Biochemist: The target is a Spy/CpxP family protein refolding chaperone from Thermonema, possibly just one domain of it.

Target sequence: MNRFWNACTLACALYLLQGVGCLQPATAQGQTGGRWQQIVEARKEFIKSRIRLKAEQEERFWKDYEEYMRARQQLLVERRRLRPEAVSRTATDAELYAFIEQHTALKKKEIELEELYYRRFKSYLTAAQLFELYKTEEDFMRWLLQELRERRR

Starting binder, a three-helix minibinder of 69 residues: EDELDAIEELFELALFLIFVDEDGGDDDDLPEALQAFLDLAQDIIETSDNPEVSQMVADFMKDIAKLLS

Backbone model:
């Protein structure tokens, strides 16, 4: 049934569905470099096709983008650790206030991170490029989910 | 919308796990990131009405388990 569907097969199907719906030389089932590397490459190509970076922008953009994503990911881990479900059932009022304040401080850090990288990108991207970058994450995830549905047909 | 945001977060946690694993492992960050990933993956599976989403999340979990083993 779905035994032949694994991460590598899924990533290869995403590449194939972008262009023609025909297979590149067979599925990449024999490639063990990991589905995640293929998805990361697909995301990079998705961004590249949407933003249309000039050659002089590319090295700086990918450095800044990867730094931004790493910083965001670290904050995401912190936010997941600060779940309400992790608060003790016997927490004192002071402990409850501290949790709320830590959660609020984390949101502030997330906003400050977004503002910092907005200013960095704005310094060398056009407004059109920056706007496409702003839309890219949601657009990529919607595209990915649609490709998964189409592949199951 | 909320489901799409959750899936995006799951994807970012997966990328972070790969990054930490590739850097030779900052051992302090890996357990917390893995727990966050697994908790979110379970939340999505339990709340999703879309079997395609549930299958994608299950595949992500298999990939991460394989990578870290």
């Amino acid at each position: 049934m779905n035994r032949f569907w694994n991460a590598c097969t899924l990533a290869c199907a995403l590449y194939l569905l972008q262009g023609v719906g025909c297979l590149q030389p067979a599925t990449a089932q024999g490639q063990t470099g990991g589905r995640w590397q293929q998805i990361v490459e697909a995301r990079k190509e998705f961004i590249k096709s949407r933003i249309r970076l000039k050659a002089e922008q590319e090295e700086r953009f990918w450095k800044d983008y990867e730094e931004y994503m790493r910083a965001r990911q670290q904050l995401l881990v912190e936010r997941r650790r600060l779940r309400p479900e992790a608060v003790s059932r016997t927490a004192t009022d002071a402990e409850l206030y501290a949790f709320i304040e830590q959660h609020t401080a984390l949101k502030k850090k997330e906003i400050e991170l977004e503002e910092l990288y907005y200013r960095r990108f704005k310094s060398y991207l056009t407004a059109a490029q920056l706007f496409e970058l702003y839309k890219t994450e949601e657009d990529f995830m919607r595209w990915l989910l649609q490709e998964l549905r189409e592949r199951r047909r | 919308e909320d489901e799409l945001d959750a899936i995006e977060e799951l994807f970012e946690l997966a990328l972070f796990l790969i990054f930490v694993d590739e850097d030779g492992g900052d051992d302090d960050d890996l357990p917390e990131a893995l727990q966050a990933f697994l908790d979110l993956a379970q939340d999505i599976i339990e709340t999703s009405d879309n079997p395609e989403v549930s299958q994608m999340v299950a595949d992500f979990m298999k990939d991460i388990a394989k990578l870290l083993s």

What is the site like?

Structural biologist: It is mostly helical and rich in arginine, with nonpolar patches around target Trp36, Leu76 and Met141. All structures and binding changes here come from computer modelling, not measurement.

Biochemist: What is the expected outcome of mutating the binder with Leu13→Glu, Ala14→Trp, Ile18→Leu and Asp59→Pro?

Structural biologist: Probably much weaker binding, with no reliable pose. In helix 1, Leu13 lies against target Leu76 and Val77, while Ala14 and Ile18 meet target Trp36. Charge or bulk may disrupt these nonpolar contacts, and proline may kink helix 3.

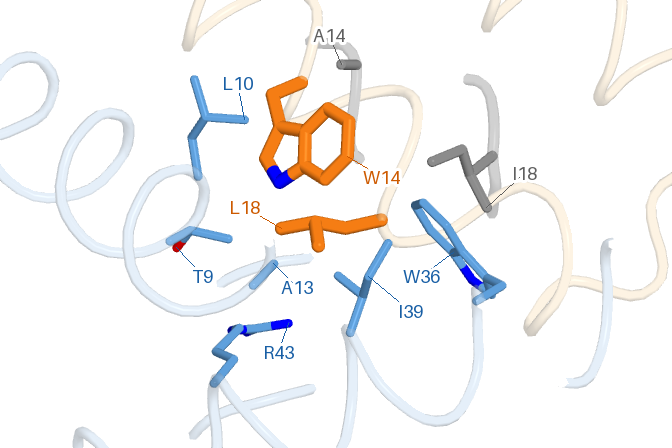
Ala14→Trp and Ile18→Leu near target Trp36 and Ile39, with old side chains gray, new ones orange and target residues blue. Only one of the repeated predictions is pictured each time, with dashes for its possible hydrogen bonds; some don't hold up in repeat predictions, and the text doesn't count them.

Biochemist: Judge Asn50→Lys with Val53→Leu: does binding drop?

Structural biologist: No, it is predicted to hold steady. Loop residue Asn50 and helix 3 residue Val53 only graze the target, and their replacements make no lasting contact, so little seems at stake.

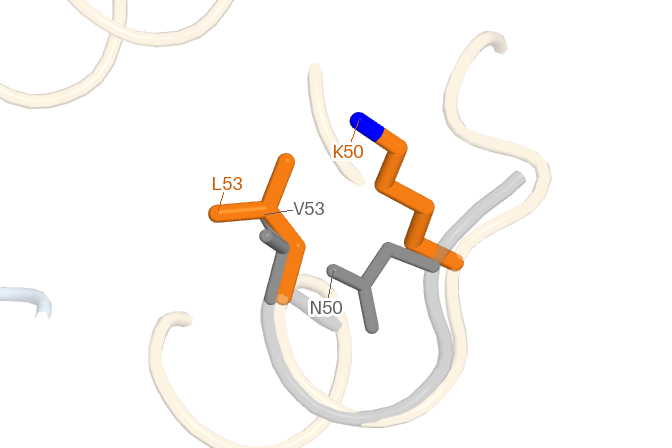
Asn50→Lys and Val53→Leu, with the old binder overlaid on the new pose and no target residue close enough to draw.

Biochemist: Do Leu4→Pro, Ala14→Arg, Leu15→Phe and Phe60→Asp do anything to binding?

Structural biologist: Yes, they weaken it sharply in the prediction, leaving the pose uncertain. Leu4 normally touches target Met141, and Ala14 and Phe60 touch target Trp36. Two charges beside that ring could be costly, as could proline in helix 1.

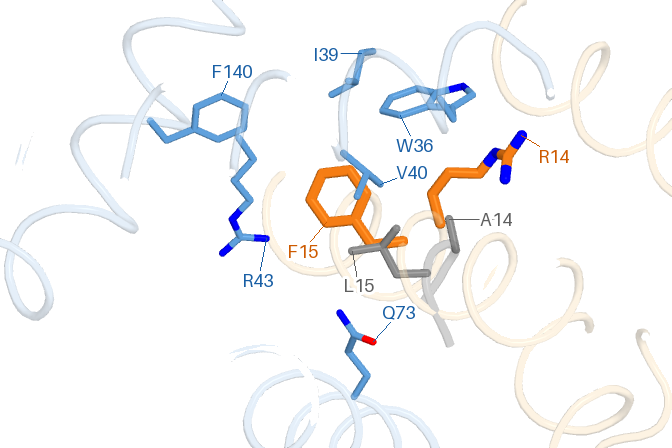
Leu15→Phe and Ala14→Arg near target Trp36, Val40 and Arg43.

Biochemist: What should we expect from Leu40→Tyr with Asp63→Asn?

Structural biologist: Probably greatly diminished binding, with no dependable placement. Asparagine lacks the charge for Asp63's salt bridge to target Arg35, and tyrosine may crowd target Arg80, which Leu40 contacts from helix 2. Either could be responsible.

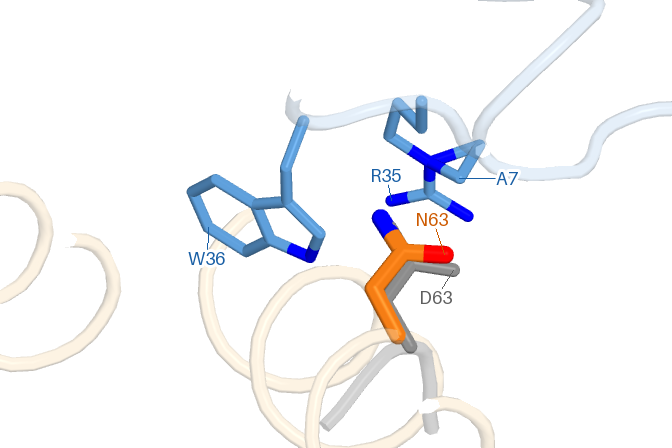
Asp63→Asn near target Arg35 and Trp36, overlaid on the earlier pose.

Biochemist: Does binding drop with Leu40→Gln and Ile45→Leu?

Structural biologist: No, predicted binding climbs, and this becomes the working design. Gln40 hydrogen-bonds to target Arg80, where leucine offered only packing, and binder Glu32 and Ala36 now reach target Val77. Position 45 has no stable contact either way, so the amide is the likelier, though unproven, cause.

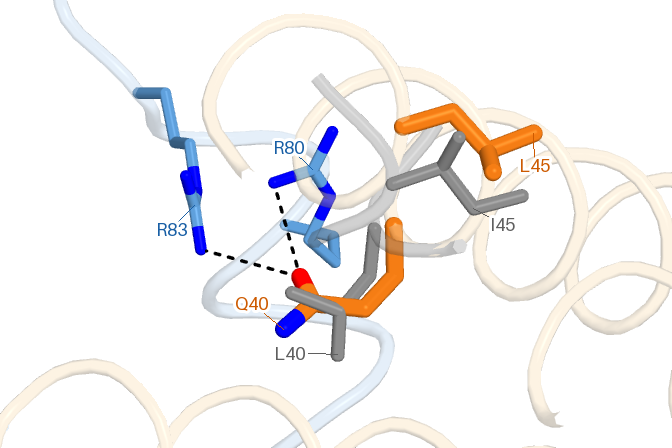
Leu40→Gln and Ile45→Leu, shown with target Arg80 and Arg83.

Biochemist: Do Glu12→Gln and Lys66→Glu change anything?

Structural biologist: Yes, they strengthen modelled binding, and both join the working design. The pose shifts: Gln12 keeps the hydrogen bond to target Gln73 and adds contact with Leu76, while the salt bridge to target Arg43 passes to binder Glu8. In helix 3, Glu66 hydrogen-bonds to target Thr32, which lysine merely touched. Either mutation could supply the gain.

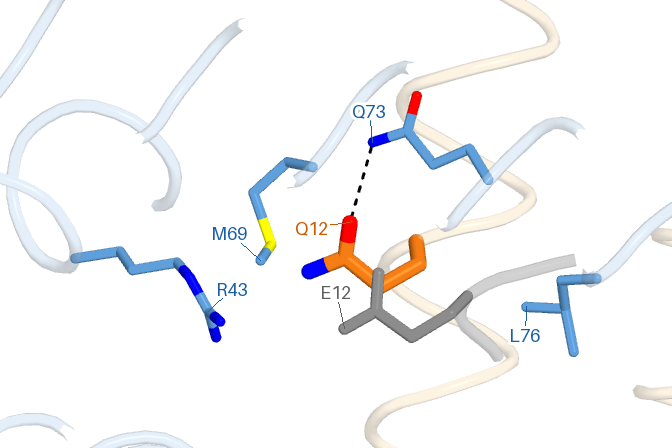
Glu12→Gln among target Arg43, Gln73 and Leu76.

Biochemist: What is the likely outcome of Phe16→Tyr with Asp39→Ser?

Structural biologist: Probably diminished binding, so the working design stays. Tyr16 retains target Gln73, Gln74 and Val77 but loses Arg70, and binder Phe60 loses target Leu144. Ser39 adds a hydrogen bond to target Arg80, which makes the tyrosine more suspect.

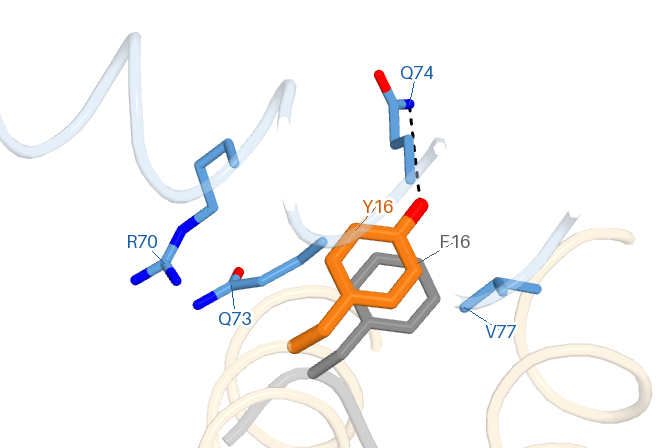
Phe16→Tyr beside target Arg70, Gln73, Gln74 and Val77.

Biochemist: Judge Ile7→Ala, Glu9→Asp, Glu32→Ala and Asp39→Ser: does binding fall?

Structural biologist: No, it rises in the model, and all four enter the working design. Asp9 bridges target Arg72 and Arg79, whereas glutamate reached only Arg79, so the shorter acid may fit better. Ser39 again hydrogen-bonds to target Arg80, and Ala7 still touches target Met141. Ala32 gives up a salt bridge to target Arg81. No mutation earns the credit alone.

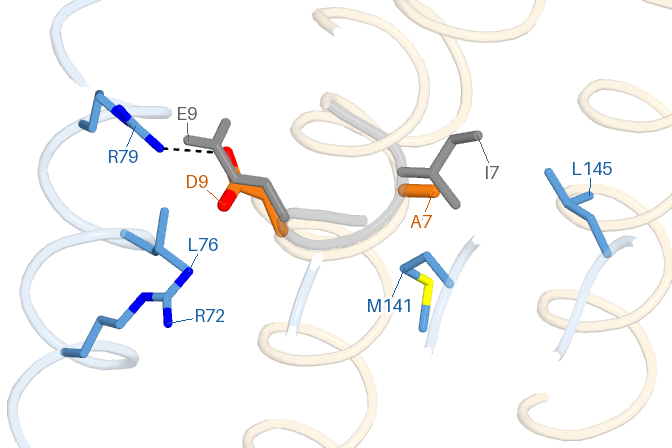
Glu9→Asp and Ile7→Ala near target Arg72, Arg79 and Met141.

Biochemist: Do Glu8→Asn, Phe19→Ser, Asp21→Val and Ser54→Arg affect binding at all?

Structural biologist: Not really, they are predicted to be neutral, so we keep the working design. Salt bridges to target Arg43 and Arg3 disappear, but so does Glu8's likely repulsion from target Glu137. In the shifted pose, binder Asp23 pairs with target Arg70, which Phe19 used to cover. Gains and losses may cancel.

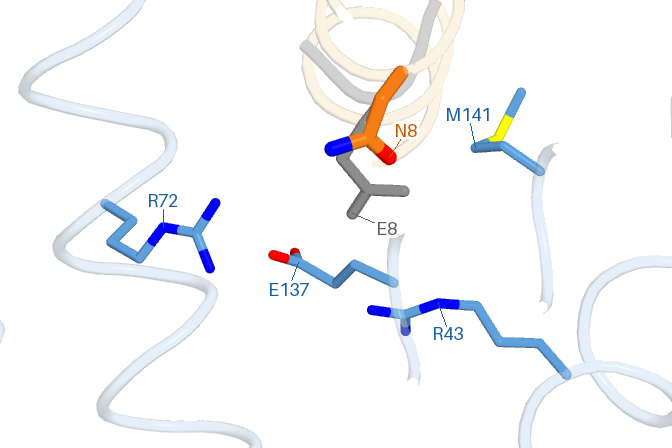
Glu8→Asn among target Arg43, Glu137 and Met141.

Biochemist: What is expected of Leu13→Ala, Asp27→Arg, Ala36→Ile and Glu66→Asp?

Structural biologist: Probably far weaker binding, with no settled pose. Alanine would cover less of target Leu76 and Val77, while isoleucine may crowd Val77 and Arg80. The shorter Asp66 might also miss target Thr32.

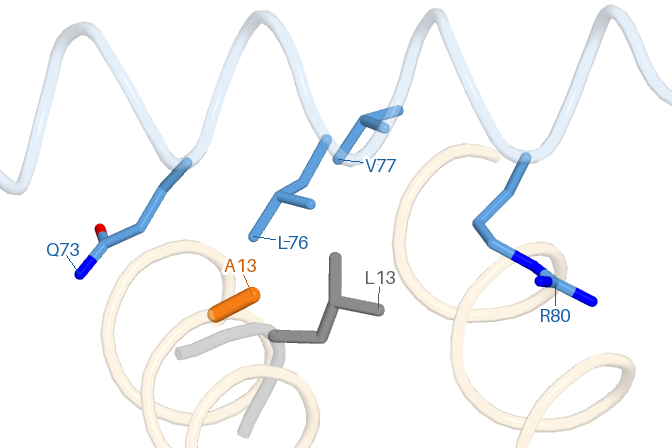
Leu13→Ala near target Leu76 and Val77, overlaid on the earlier pose.

Biochemist: Does binding drop with Glu8→Ser, Phe16→Tyr, Phe19→Gly and Asp63→Gly?

Structural biologist: Yes, predicted binding drops steeply. The pose shifts, positions 16 and 19 both let go of target Arg70, and the salt bridges to target Arg43 and Arg35 vanish. Gly63 also leaves target Trp36, and two glycines may loosen the helices.

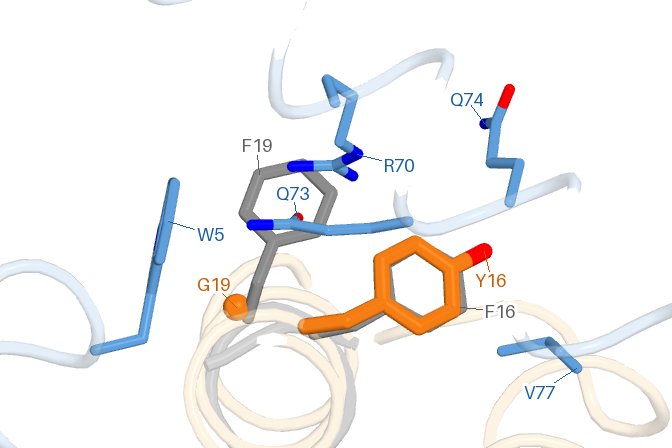
Phe16→Tyr and Phe19→Gly near target Arg70 and Gln74, with the old binder overlaid on the new pose.

Biochemist: Do Ile18→Leu and Met56→Phe make any difference?

Structural biologist: Yes, they weaken computed binding. Leu18 loses isoleucine's contact with target Trp36, while Phe56 meets the same target leucines as methionine: 144, 145 and 148. Binder Asp9 also loses target Arg72 to Glu8. Shape may matter here as well as hydrophobicity.

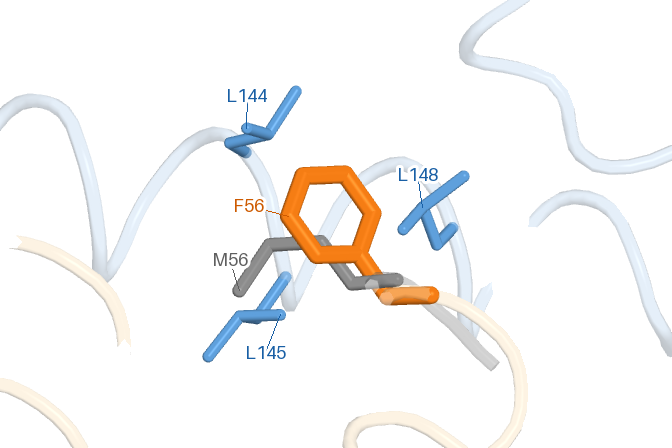
Met56→Phe against target Leu144, Leu145 and Leu148.

Biochemist: What is the outlook for Glu22→Pro with Leu45→Phe?

Structural biologist: Probably much poorer binding, and the placement is unclear. Glu22 has no lasting target contact, but proline could distort helix 1. In the working design Leu45 rests against target Leu17, where a ring may not fit.

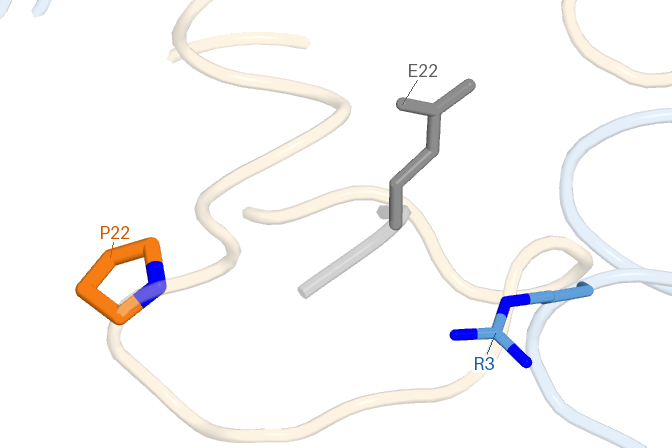
Glu22→Pro near target Arg3, overlaid on the earlier pose.

Biochemist: Judge Glu1→Gln with Leu68→Arg: does binding suffer?

Structural biologist: Yes, it is predicted to plunge, with no trustworthy pose. Glu1 bonds to target Glu138 through backbone, and Leu68 only brushes target Ala7 and Leu10. Those contacts explain little, though arginine may be unwelcome in a nonpolar spot.

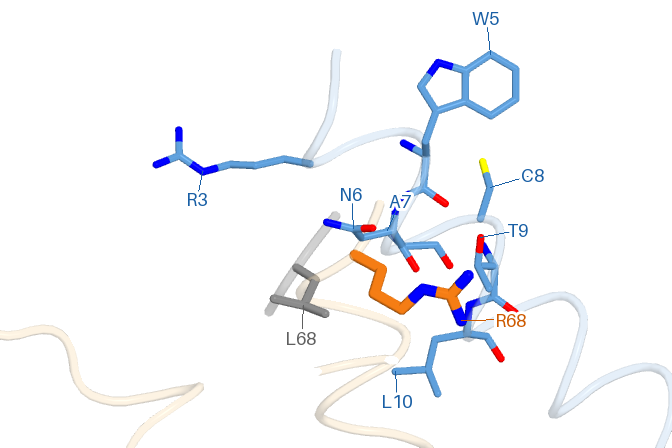
Leu68→Arg near target Ala7 and Leu10, overlaid on the earlier pose.

Biochemist: Do Phe11→Met and Leu68→Pro alter binding?

Structural biologist: Yes, they weaken it greatly in the model, which finds no convincing pose. Phe11 sits among target Trp36, Ile39, Arg43 and Met141, a space flexible methionine may fill poorly. Proline could also fray the end of helix 3.

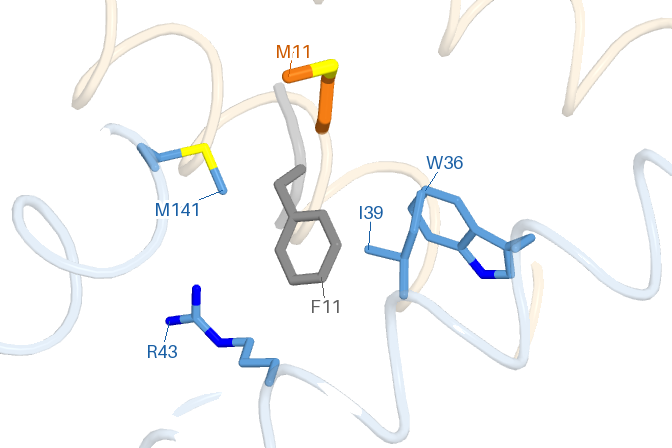
Phe11→Met among target Trp36, Ile39, Arg43 and Met141, overlaid on the earlier pose.

Biochemist: What outcome is expected for Phe37→Ile with Gln55→Lys?

Structural biologist: Probably a large loss of binding, with the pose unresolved. Gln55 lies against target Arg152, which could repel lysine. Phe37 hardly reaches target Leu10, but may support the binder's own fold.

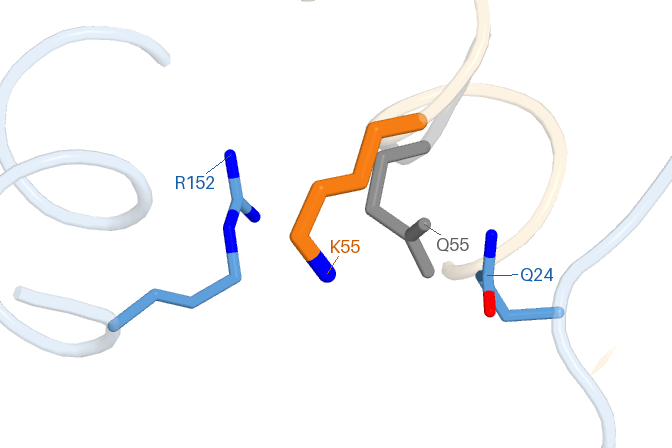
Gln55→Lys near target Gln24 and Arg152, overlaid on the earlier pose.

Biochemist: Does binding drop with Asn50→Asp and Glu52→Asp?

Structural biologist: No, predicted binding holds steady. Asp50 gains a salt bridge to target Arg149, and Asp52 keeps that partner while adding Arg152. Contacts with target Asn6 and Leu23 disappear, perhaps offsetting this, and the working design stands.

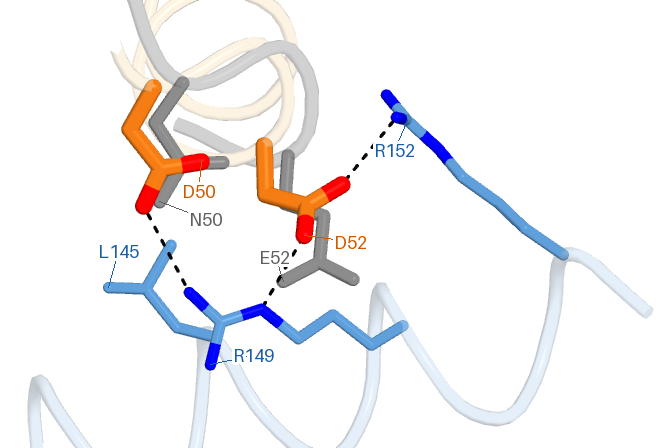
Glu52→Asp and Asn50→Asp near target Arg149 and Arg152.

Biochemist: Do Glu8→Ser and Glu52→Asp do anything to binding?

Structural biologist: Not really, they look neutral in the prediction. Ser8 trades the salt bridge with target Arg43 for a hydrogen bond to Glu137, plausibly an even exchange, and Asp52 still pairs with target Arg149.

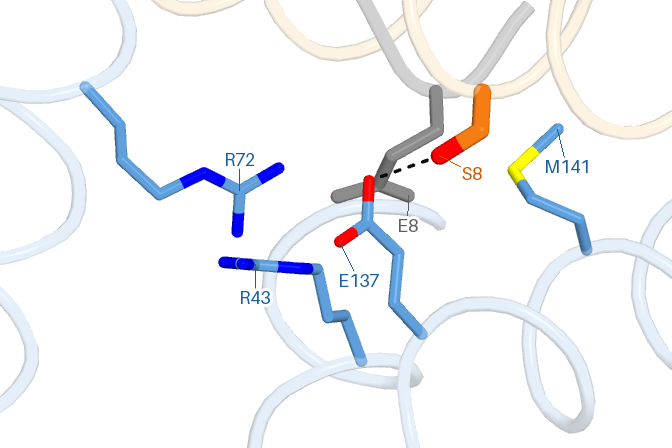
Glu8→Ser near target Arg43 and Glu137.

Biochemist: Which design comes out best?

Structural biologist: The working design, carrying Ile7→Ala, Glu9→Asp, Glu12→Gln, Glu32→Ala, Asp39→Ser, Leu40→Gln, Ile45→Leu and Lys66→Glu. Its interface is confidently modelled, and its predicted binding is far better than at the start.

Its sequence is: EDELDAAEDLFQLALFLIFVDEDGGDDDDLPAALQAFLSQAQDILETSDNPEVSQMVADFMKDIAELLS

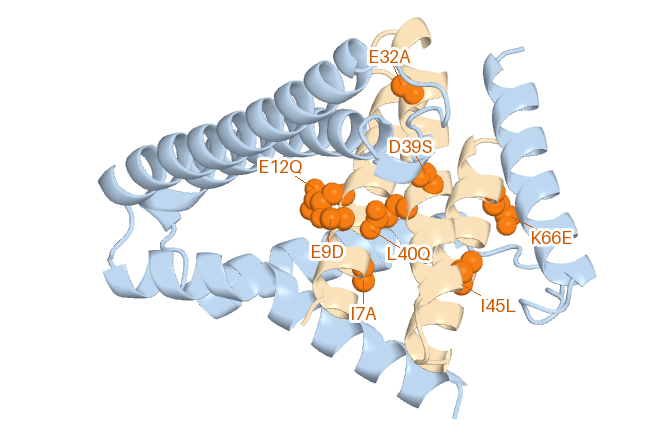
The final complex, with the target pale blue, the binder pale orange and side chains that differ from the start as orange spheres.

Biochemist: So what does this target want from a binder?

Structural biologist: The predictions favor a closely fitted nonpolar center: binder Phe11, small Ala14, Ile18 and Phe60 around target Trp36, Leu13 against target Leu76 and Val77, Phe16 beside them, and Met56 on target Leu144, Leu145 and Leu148.

Around it, they favor acids facing target arginines: Asp9 at Arg72 and Arg79, Asp63 at Arg35, and either acid at position 52 for Arg149. Hydrogen bonds complete the rim, from Gln12 to target Gln73, Ser39 and Gln40 to target Arg80, and Glu66 to target Thr32. Binder positions 8 and 50 appear tolerant, and extra salt bridges do not guarantee a gain.

They argue against charge or bulk in the center, proline within helices, tyrosine at 16, a positive charge facing target Arg152, and giving up Asp63 or Leu68. Every mutant combines mutations, so these preferences for individual positions remain inferences.